# Mutations in an antibody Fv designed against a cyanobacterial propeller domain-containing protein

The target was a two-component regulator propeller domain-containing protein from Cyanophyceae.

Target sequence, possibly a single domain: MRSLLAINRDESEQVWVGTSQGLYIGNVDNWELIPELENRVITALVWDRNNSSLWVGTDRGLFCLLSQGNSWKINEFNIHNSGLGANRVTALTISTGEHKETKLWVGTPSGLSCYTY

Starting Fv, numbered sequentially along each chain: VH: EVQLQESGPSLVKPSQTLSLTCSVTGDFGTKYSWSWIRKFPGNKLEYMGYINSNEGTYYHPSLKSRISITRDTSKNQYYLQLNSVTTEDTATYYCARYPDGYWGQGTSVTVSS VL: DIVLTQSPATLSVTPGDSVSLSCRASQSVYDELHWYQQKSHESPRLLIKYAKTLQSGIPSRFSGSGSGTDFTLSINSVETEDFGMYFCQQDSTLPLTFGGGTKLEIK

The predicted pose of the binder on its target:
């Protein structure tokens, strides 16, 4: 499975490429593997503009890449540390609730999860 | 390294509540789930459930009506309560930390009148 | 629940033999299949994580292969300390499930 996401951040374009062998960030000429996601199948990407974070669905967990200057703080969510019923994430989307809260919707083979933050 | 040790009664009467303690030496930290697993006579393993560091729990659906898993971080312990036991609950009970898969040595529990 | 089926149930071998143990999942667990050894009166010991990754302190004669639904644990040149139970376990989907085990015994 393959996913593409282009974002503009601080007046530069970043392209995220989800592959069957991990997540890459780059531009036209330069690509860098995100090491924590090496050898994971990237199944979904969604950008949370309000929190400057990238949510990444994989065949083996859900990841949040939180921007920290020139680097990323990466948090893993899985069946052991969250409410996920399965580690395979099949779909991701973000919505805004009635009280302006951000909702992350996560699809897995076990069903749909919603996280408010 | 982490060490886990189960303790509790070895014999429980039918209809009573089985209560077991897992004592943890080492990292009782925030990224783990703290599980109970049992091995029946005949070597069949059943995952019973966990408590994680955020007090979230998971219980196997077949046990959901009678199982409770709790923890006490001040004592580095977590606990299993299994209500209304029958002879079919006779097993060796293990505590385990996941995802890294460290297990205790197990404690044998017989349910018998 | 994801069913893990191990075969054979028992493997009788002489030290020095090489063996392969099979674990088959009822649906894909990707690489989230793990192998444990349990000797008599001991805690289960994690040997292989994520189908193929040998854990620290585990002899290199152990190896794992497979992905998806079909997995193999291999022991090259079995030693006397290797006899005992071997089981696979998945943590791709709750509940965690276990194979029925393969008993590795002498002779």
């Amino acid at each position: 499975m393959r996913s593409l996401l282009a974002i503009n951040r601080d007046e530069s374009e970043q392209v995220w490429v989800g592959t069957s062998q991990g997540l890459y960030i780059g531009n036209v000429d330069n690509w860098e593997l995100i090491p924590e996601l090496e050898n994971r199948v990237i199944t979904a990407l969604v950008w949370d503009r309000n929190n400057s974070s990238l949510w990444v669905g994989t065949d083996r967990g859900l990841f949040c890449l939180l921007s920290q200057g020139n680097s990323w703080k990466i948090n893993e969510f899985n069946i052991h540390n969250s409410g996920l019923g399965a580690n395979r994430v099949t779909a991701l989307t973000i919505s805004t609730g009635e009280h302006k809260e951000t909702k992350l919707w996560v699809g897995t083979p076990s069903g749909l999860s919603c996280y408010t933050y | 390294e982490v060490q886990l040790q189960e303790s509790g009664p070895s014999l429980v009467k039918p209809s009573q509540t089985l209560s077991l303690t897992c004592s943890v030496t080492g990292d009782f930290g925030t990224k783990y789930s703290w599980s109970w697993i049992r091995k029946f006579p005949g070597n069949k393993l059943e995952y019973m459930g966990y408590i994680n560091s955020n007090e979230g729990t998971y219980y196997h659906p077949s046990l959901k009506s009678r199982i409770s898993i709790t923890r006490d971080t001040s004592k580095n312990q977590y606990y299993l309560q299994l209500n209304s036991v029958t002879t079919e609950d006779t097993a060796t009970y293990y505590c385990a930390r996941y995802p890294d898969g460290y297990w205790g040595q197990g404690t044998s529990v017989t349910v018998s009148s | 629940d994801i069913v893990l089926t191990q075969s054979p149930a028992t493997l009788s071998v002489t030290p020095g033999d090489s063996v392969s143990l099979s674990c088959r999942a009822s649906q894909s667990v990707y690489d989230e299949l793990h192998w444990y050894q349990q000797k008599s009166h001991e805690s289960p010991r994690l040997l292989i994580k994520y189908a193929k990754t040998l854990q620290s302190g585990i002899p290199s004669r152990f190896s794992g292969s497979g992905s998806g639904t079909d997995f193999t644990l291999s022991i090259n040149s079995v030693e006397t300390e290797d006899f005992g139970m071997y089981f696979c376990q998945q943590d791709s989907t709750l509940p965690l499930t276990f194979g029925g085990g393969t008993k590795l015994e002498i002779k």

All structures and binding effects described here were computed, and none was measured.

## Step 1: heavy-chain Y50W

The heavy-chain Y50W variant was predicted to bind less tightly than the parent sequence. In CDR-H2, Y50 had hydrogen-bonded to the backbone of target I79 and rested against target I79 and H80. Tryptophan kept only the H80 contact.

Elsewhere, heavy-chain N52 gained a hydrogen bond to the target H80 backbone, and light-chain Y50 replaced light-chain D31 in packing against target R60. Light-chain D91 and L96 both lost their contacts with target H80, suggesting that the larger ring disturbed the fit around this histidine.

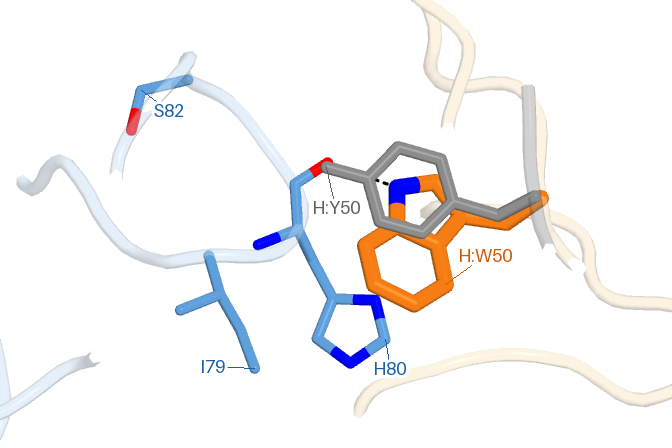
Heavy-chain Y50W is shown with the old side chain in gray, the new one in orange, and target I79, H80 and S82 in blue. These views use one predicted model apiece and draw its polar contacts as dashes; the text goes by what most predictions agree on, which may be fewer bonds.

## Step 2: light-chain L96M

On this prediction, light-chain L96M made no appreciable difference to binding. Methionine lay against target H80 just as the CDR-L3 leucine had, and light-chain D91 gained a packing contact with the same histidine. The two hydrophobic side chains are similar in volume and appeared interchangeable here. L96 was retained.

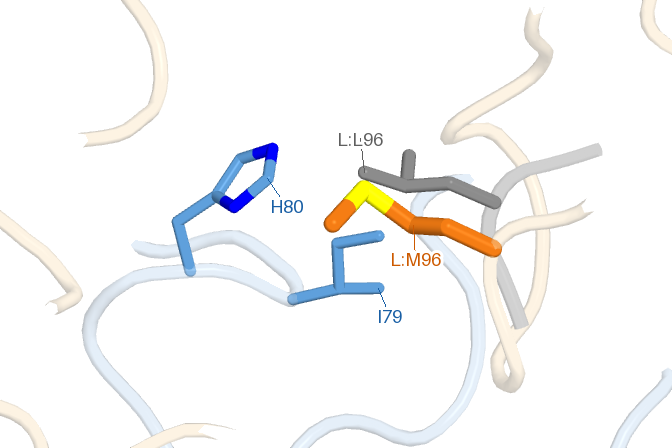
Light-chain L96M is shown beside target I79 and H80.

## Step 3: heavy-chain S33Y

The computed outcome of heavy-chain S33Y was far worse than that of the parent sequence. The small CDR-H1 serine had sat against target H80 and hydrogen-bonded to it. With tyrosine, the complex could not be modelled reliably, so no new contacts could be assigned. A plausible explanation was that the ring took up space needed by the histidine.

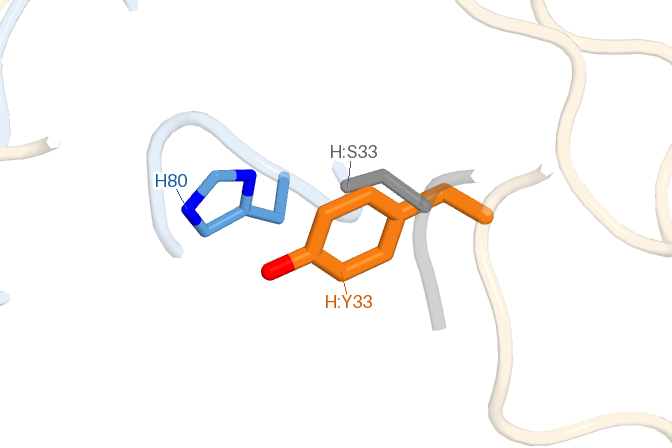
Heavy-chain S33Y is shown with target H80.

## Step 4: light-chain S92T

The light-chain S92T variant probably bound about as well as the parent sequence, according to the model. This CDR-L3 position met target N87 through a hydrogen bond between the two backbones, which threonine preserved. Because the bond did not involve the side chain, an extra methyl group apparently mattered little. S92 stayed in place.

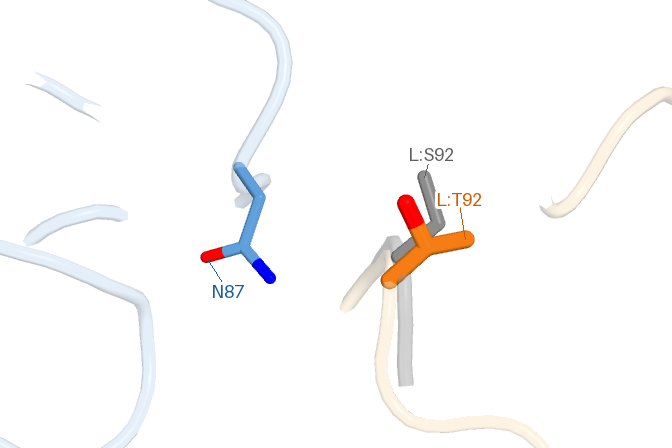
Light-chain S92T is shown next to target N87.

## Step 5: light-chain D91S

Light-chain D91S left predicted affinity about level with the parent sequence and was not adopted. The CDR-L3 aspartate had hydrogen-bonded to target H80 and, through its backbone, to target N87. Serine kept only the backbone bond.

Light-chain L96 also lost its contact with target H80, while heavy-chain N52 gained a bond to that residue's backbone. Light-chain Y50 took over the packing against target R60 from light-chain D31. The aspartate's bond to the histidine therefore seemed dispensable, or at least replaceable.

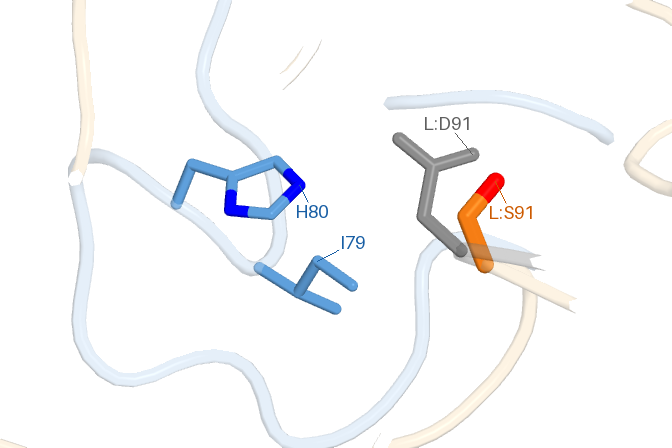
Light-chain D91S is shown with target I79 and H80.

## Step 6: heavy-chain N54D

By this calculation, heavy-chain N54D neither strengthened nor weakened binding noticeably. Both asparagine and aspartate only grazed target N81 from CDR-H2. The position was presumably too peripheral for a new negative charge to matter, and N54 was kept.

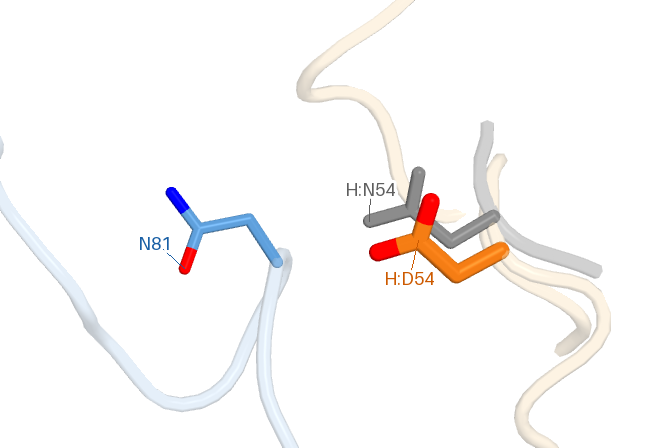
Heavy-chain N54D is shown near target N81.

## Step 7: light-chain D91Y

In a word, the prediction for light-chain D91Y was worse. Tyrosine kept the backbone hydrogen bond to target N87 and gave up the bond to target H80. Serine had lost the same bond without penalty, so the likelier cause was the bulk of an aromatic ring close to the histidine.

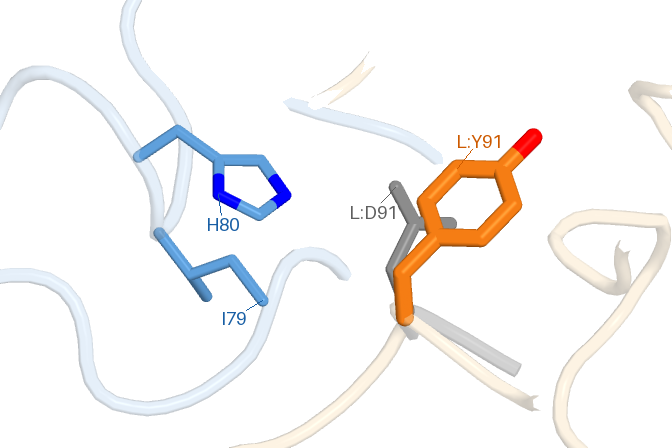
Light-chain D91Y is shown alongside target I79 and H80.

## Step 8: light-chain T93M

The light-chain T93M variant probably bound better, as modelled. In CDR-L3, threonine had contacted only target A86, whereas methionine kept that contact and extended to target P109. Alanine and proline offer a small nonpolar surface, which a long, flexible side chain could plausibly cover better than a short, branched one. This variant became the parent sequence.

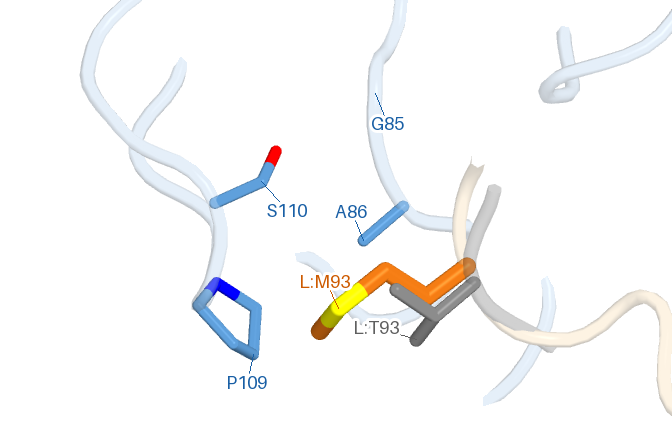
Light-chain T93M is shown with target G85, A86, P109 and S110.

## Step 9: light-chain D31T

The light-chain D31T variant was expected to bind about as tightly as the parent sequence. The CDR-L1 aspartate had lain against target R60 and formed a salt bridge with it. Threonine made only marginal contact, and heavy-chain P99 also lost its packing against target H80.

These losses did not show in the outcome. Salt bridges can contribute little when their attraction is offset by the cost of shedding water, which may have applied here. D31 was retained.

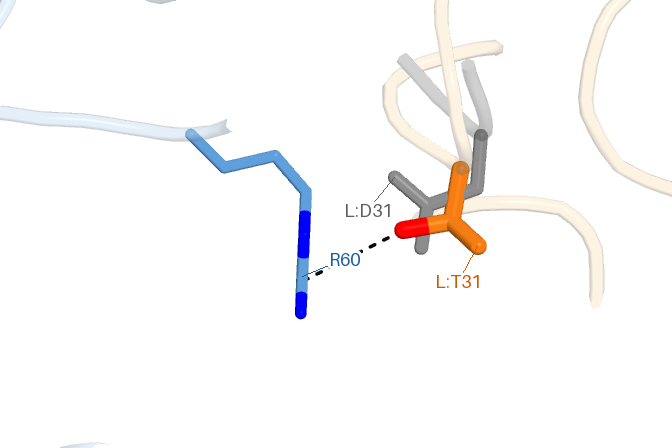
Light-chain D31T is shown opposite target R60.

## Step 10: light-chain M93L

On this prediction, light-chain M93L weakened binding. Leucine still touched target A86 but fell short of target P109, as the original threonine had. Hydrophobicity alone thus seemed insufficient, and the reach of the unbranched methionine probably contributed to its advantage.

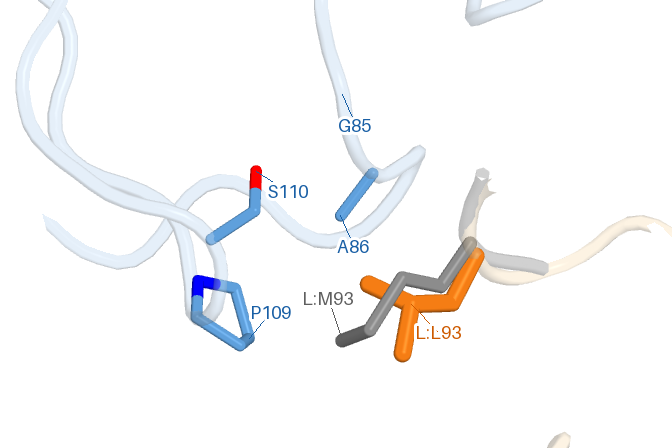
Light-chain M93L is shown beside target G85, A86, P109 and S110.

## Step 11: heavy-chain Y50F

Heavy-chain Y50F was best summed up as neutral for predicted binding. In the current parent sequence, Y50 hydrogen-bonded to the backbones of target I79 and S82 and lay against I79. Phenylalanine, lacking the hydroxyl, made neither bond and only brushed I79.

The bonds evidently added little, which suggested that tryptophan had suffered in step 1 more from its size than from a missing hydroxyl. Y50 was kept.

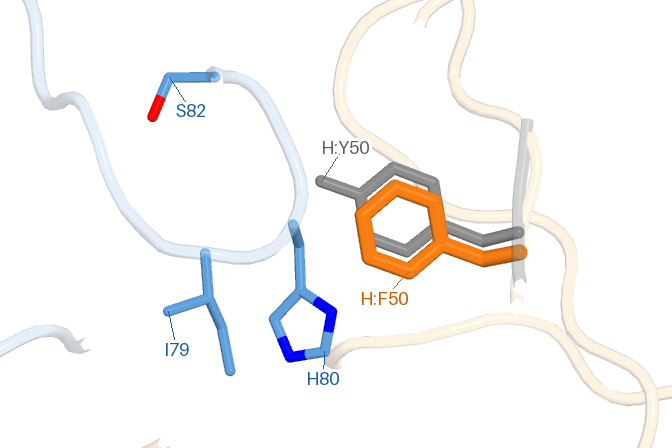
Heavy-chain Y50F is shown with target I79, H80 and S82.

## Step 12: heavy-chain N52Q

The heavy-chain N52Q variant probably bound more tightly, according to the computation. The CDR-H2 asparagine had been at the edge of contact with target H80, N81 and S82. Glutamine settled against all of them and hydrogen-bonded to the backbones of H80 and S82.

Its additional methylene apparently brought the amide within reach of the polar backbone of this target loop. The mutation joined light-chain T93M in the parent sequence.

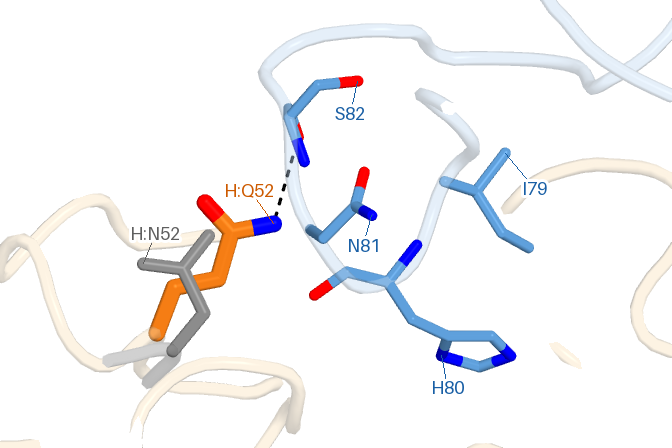
Heavy-chain N52Q is shown along target I79, H80, N81 and S82.

## Step 13: light-chain D31N

The light-chain D31N variant matched the parent sequence fairly closely in predicted affinity and was not carried forward. Asparagine stayed against target R60 and replaced the salt bridge with a hydrogen bond. Together with the threonine result, this indicated that a negative charge was not required at this position.

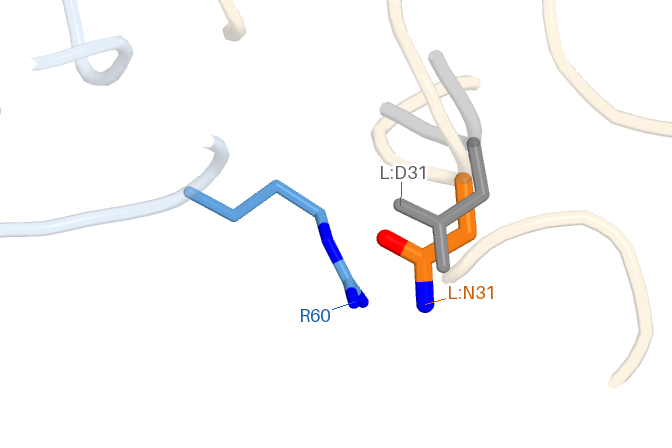
Light-chain D31N is shown next to target R60.

## Step 14: light-chain Y30T

By this calculation, light-chain Y30T strengthened binding. The CDR-L1 tyrosine had contacted target D59, R60 and R88 and hydrogen-bonded to R88. Threonine kept the contacts with D59 and R60 and no longer reached R88.

Since interactions were only lost, the contacts did not explain the gain. A compact polar side chain may simply have fitted more easily among these charged residues. The mutation was added to the parent sequence.

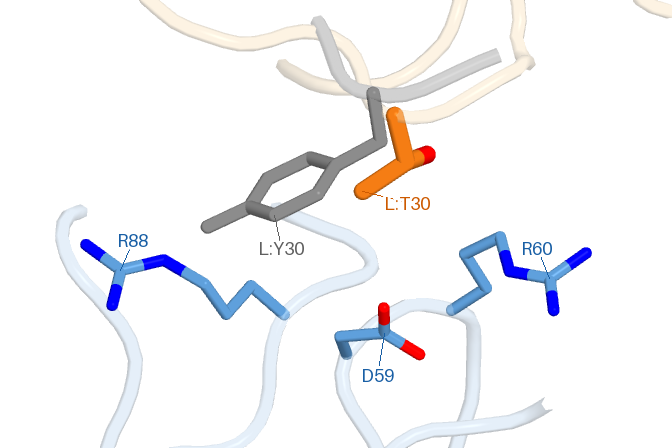
Light-chain Y30T is shown with target D59, R60 and R88.

## Step 15: light-chain L96F

For light-chain L96F, the predicted result was a change for the worse. Phenylalanine preserved the leucine's contact with target H80 and added one with target I79, so the contacts alone did not account for the decline. Given that methionine had been tolerated, the rigid, wider ring may have crowded the space beside the histidine.

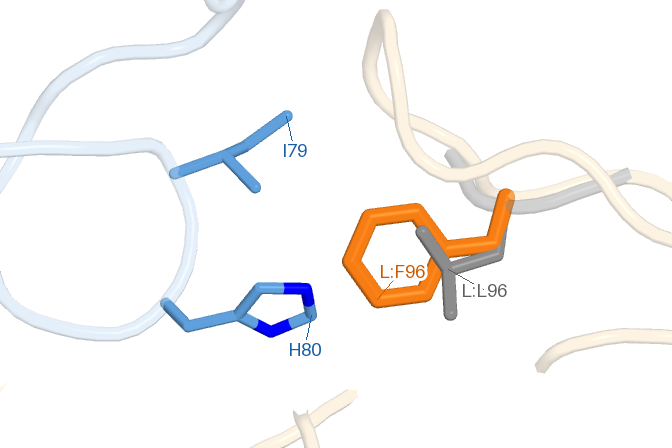
Light-chain L96F is shown beside target I79 and H80.

## Step 16: light-chain D91W

The light-chain D91W variant probably bound worse, as modelled. Like tyrosine, tryptophan retained the backbone bond to target N87 and lost the bond to target H80. In addition, heavy-chain Q52 and light-chain L96 ceased to pack against target H80, and Q52 lost a hydrogen bond that it made to the target I79 backbone in the parent sequence. With serine neutral and both aromatic residues unfavorable, size appeared to be the constraint.

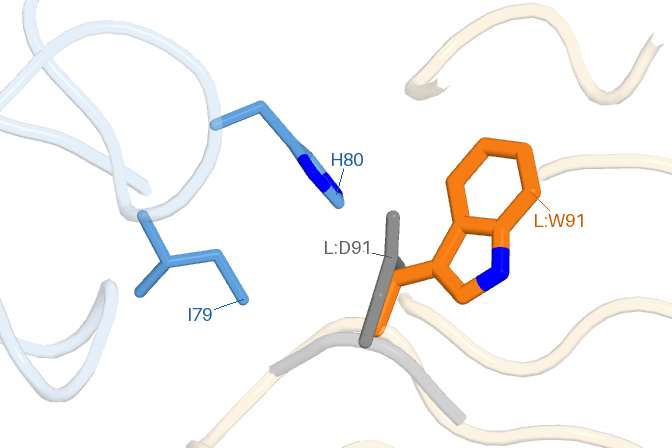
Light-chain D91W is shown near target I79 and H80.

## Step 17: light-chain M93F

The light-chain M93F variant was predicted to bind less tightly than the parent sequence. Phenylalanine contacted target A86 and P109 as methionine had, but the heavy-chain contacts changed. Heavy-chain Q52 lost its packing against target H80 and its bonds to the target I79 and S82 backbones, gaining a bond to the target N81 backbone instead. Heavy-chain Y50 came against target H80.

Reaching the proline was therefore not enough. The rigid ring may have shifted the Fv in a way that flexible methionine did not.

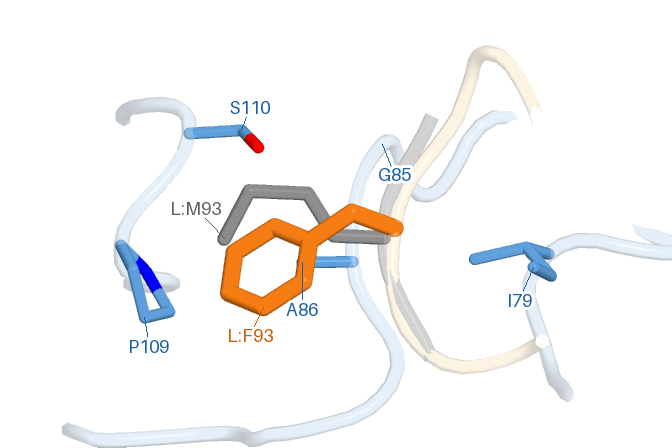
Light-chain M93F is shown with target I79, G85, A86, P109 and S110.

## Final design

The best design combined heavy-chain N52Q with light-chain Y30T and T93M, and was predicted to bind far better than the starting Fv. Its interface was modelled with confidence.

Final Fv: VH: EVQLQESGPSLVKPSQTLSLTCSVTGDFGTKYSWSWIRKFPGNKLEYMGYIQSNEGTYYHPSLKSRISITRDTSKNQYYLQLNSVTTEDTATYYCARYPDGYWGQGTSVTVSS VL: DIVLTQSPATLSVTPGDSVSLSCRASQSVTDELHWYQQKSHESPRLLIKYAKTLQSGIPSRFSGSGSGTDFTLSINSVETEDFGMYFCQQDSMLPLTFGGGTKLEIK

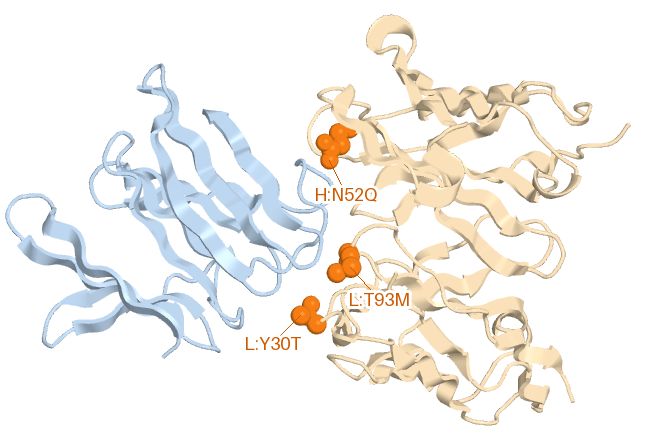
The whole final complex is shown with the target in pale blue, the Fv in pale orange, and side chains that differ from the start as orange spheres.

## What the predictions favored

The interface lay on target loops and centered on target H80, which was surrounded by heavy-chain S33, Q52, Y98 and P99 and light-chain D91 and L96. The predictions favored serine at heavy-chain 33, a small polar residue at light-chain 91, and leucine or methionine at light-chain 96. Aromatic residues were unfavorable at all three, most severely at heavy-chain 33. Heavy-chain 50 accepted tyrosine or phenylalanine, with tryptophan best avoided, and heavy-chain 52 benefited from an amide long enough to reach the backbone of target I79 to S82.

In CDR-L3, the backbones of light-chain D91 and S92 bonded to target N87, and that of light-chain L94 to target G85. Light-chain 93 did best with flexible methionine spanning target A86 and P109, ahead of threonine, leucine or phenylalanine.

Beside target D59 and R60, the predictions preferred threonine to tyrosine at light-chain 30 and accepted charged or neutral polar residues at light-chain 31. Light-chain E32 contacted target R60 and N87 but, like heavy-chain Y98 and P99 and light-chain L94, was never varied. Overall, predicted binding improved with slender side chains that reached nearby target surface, while added aromatic bulk was consistently unfavorable.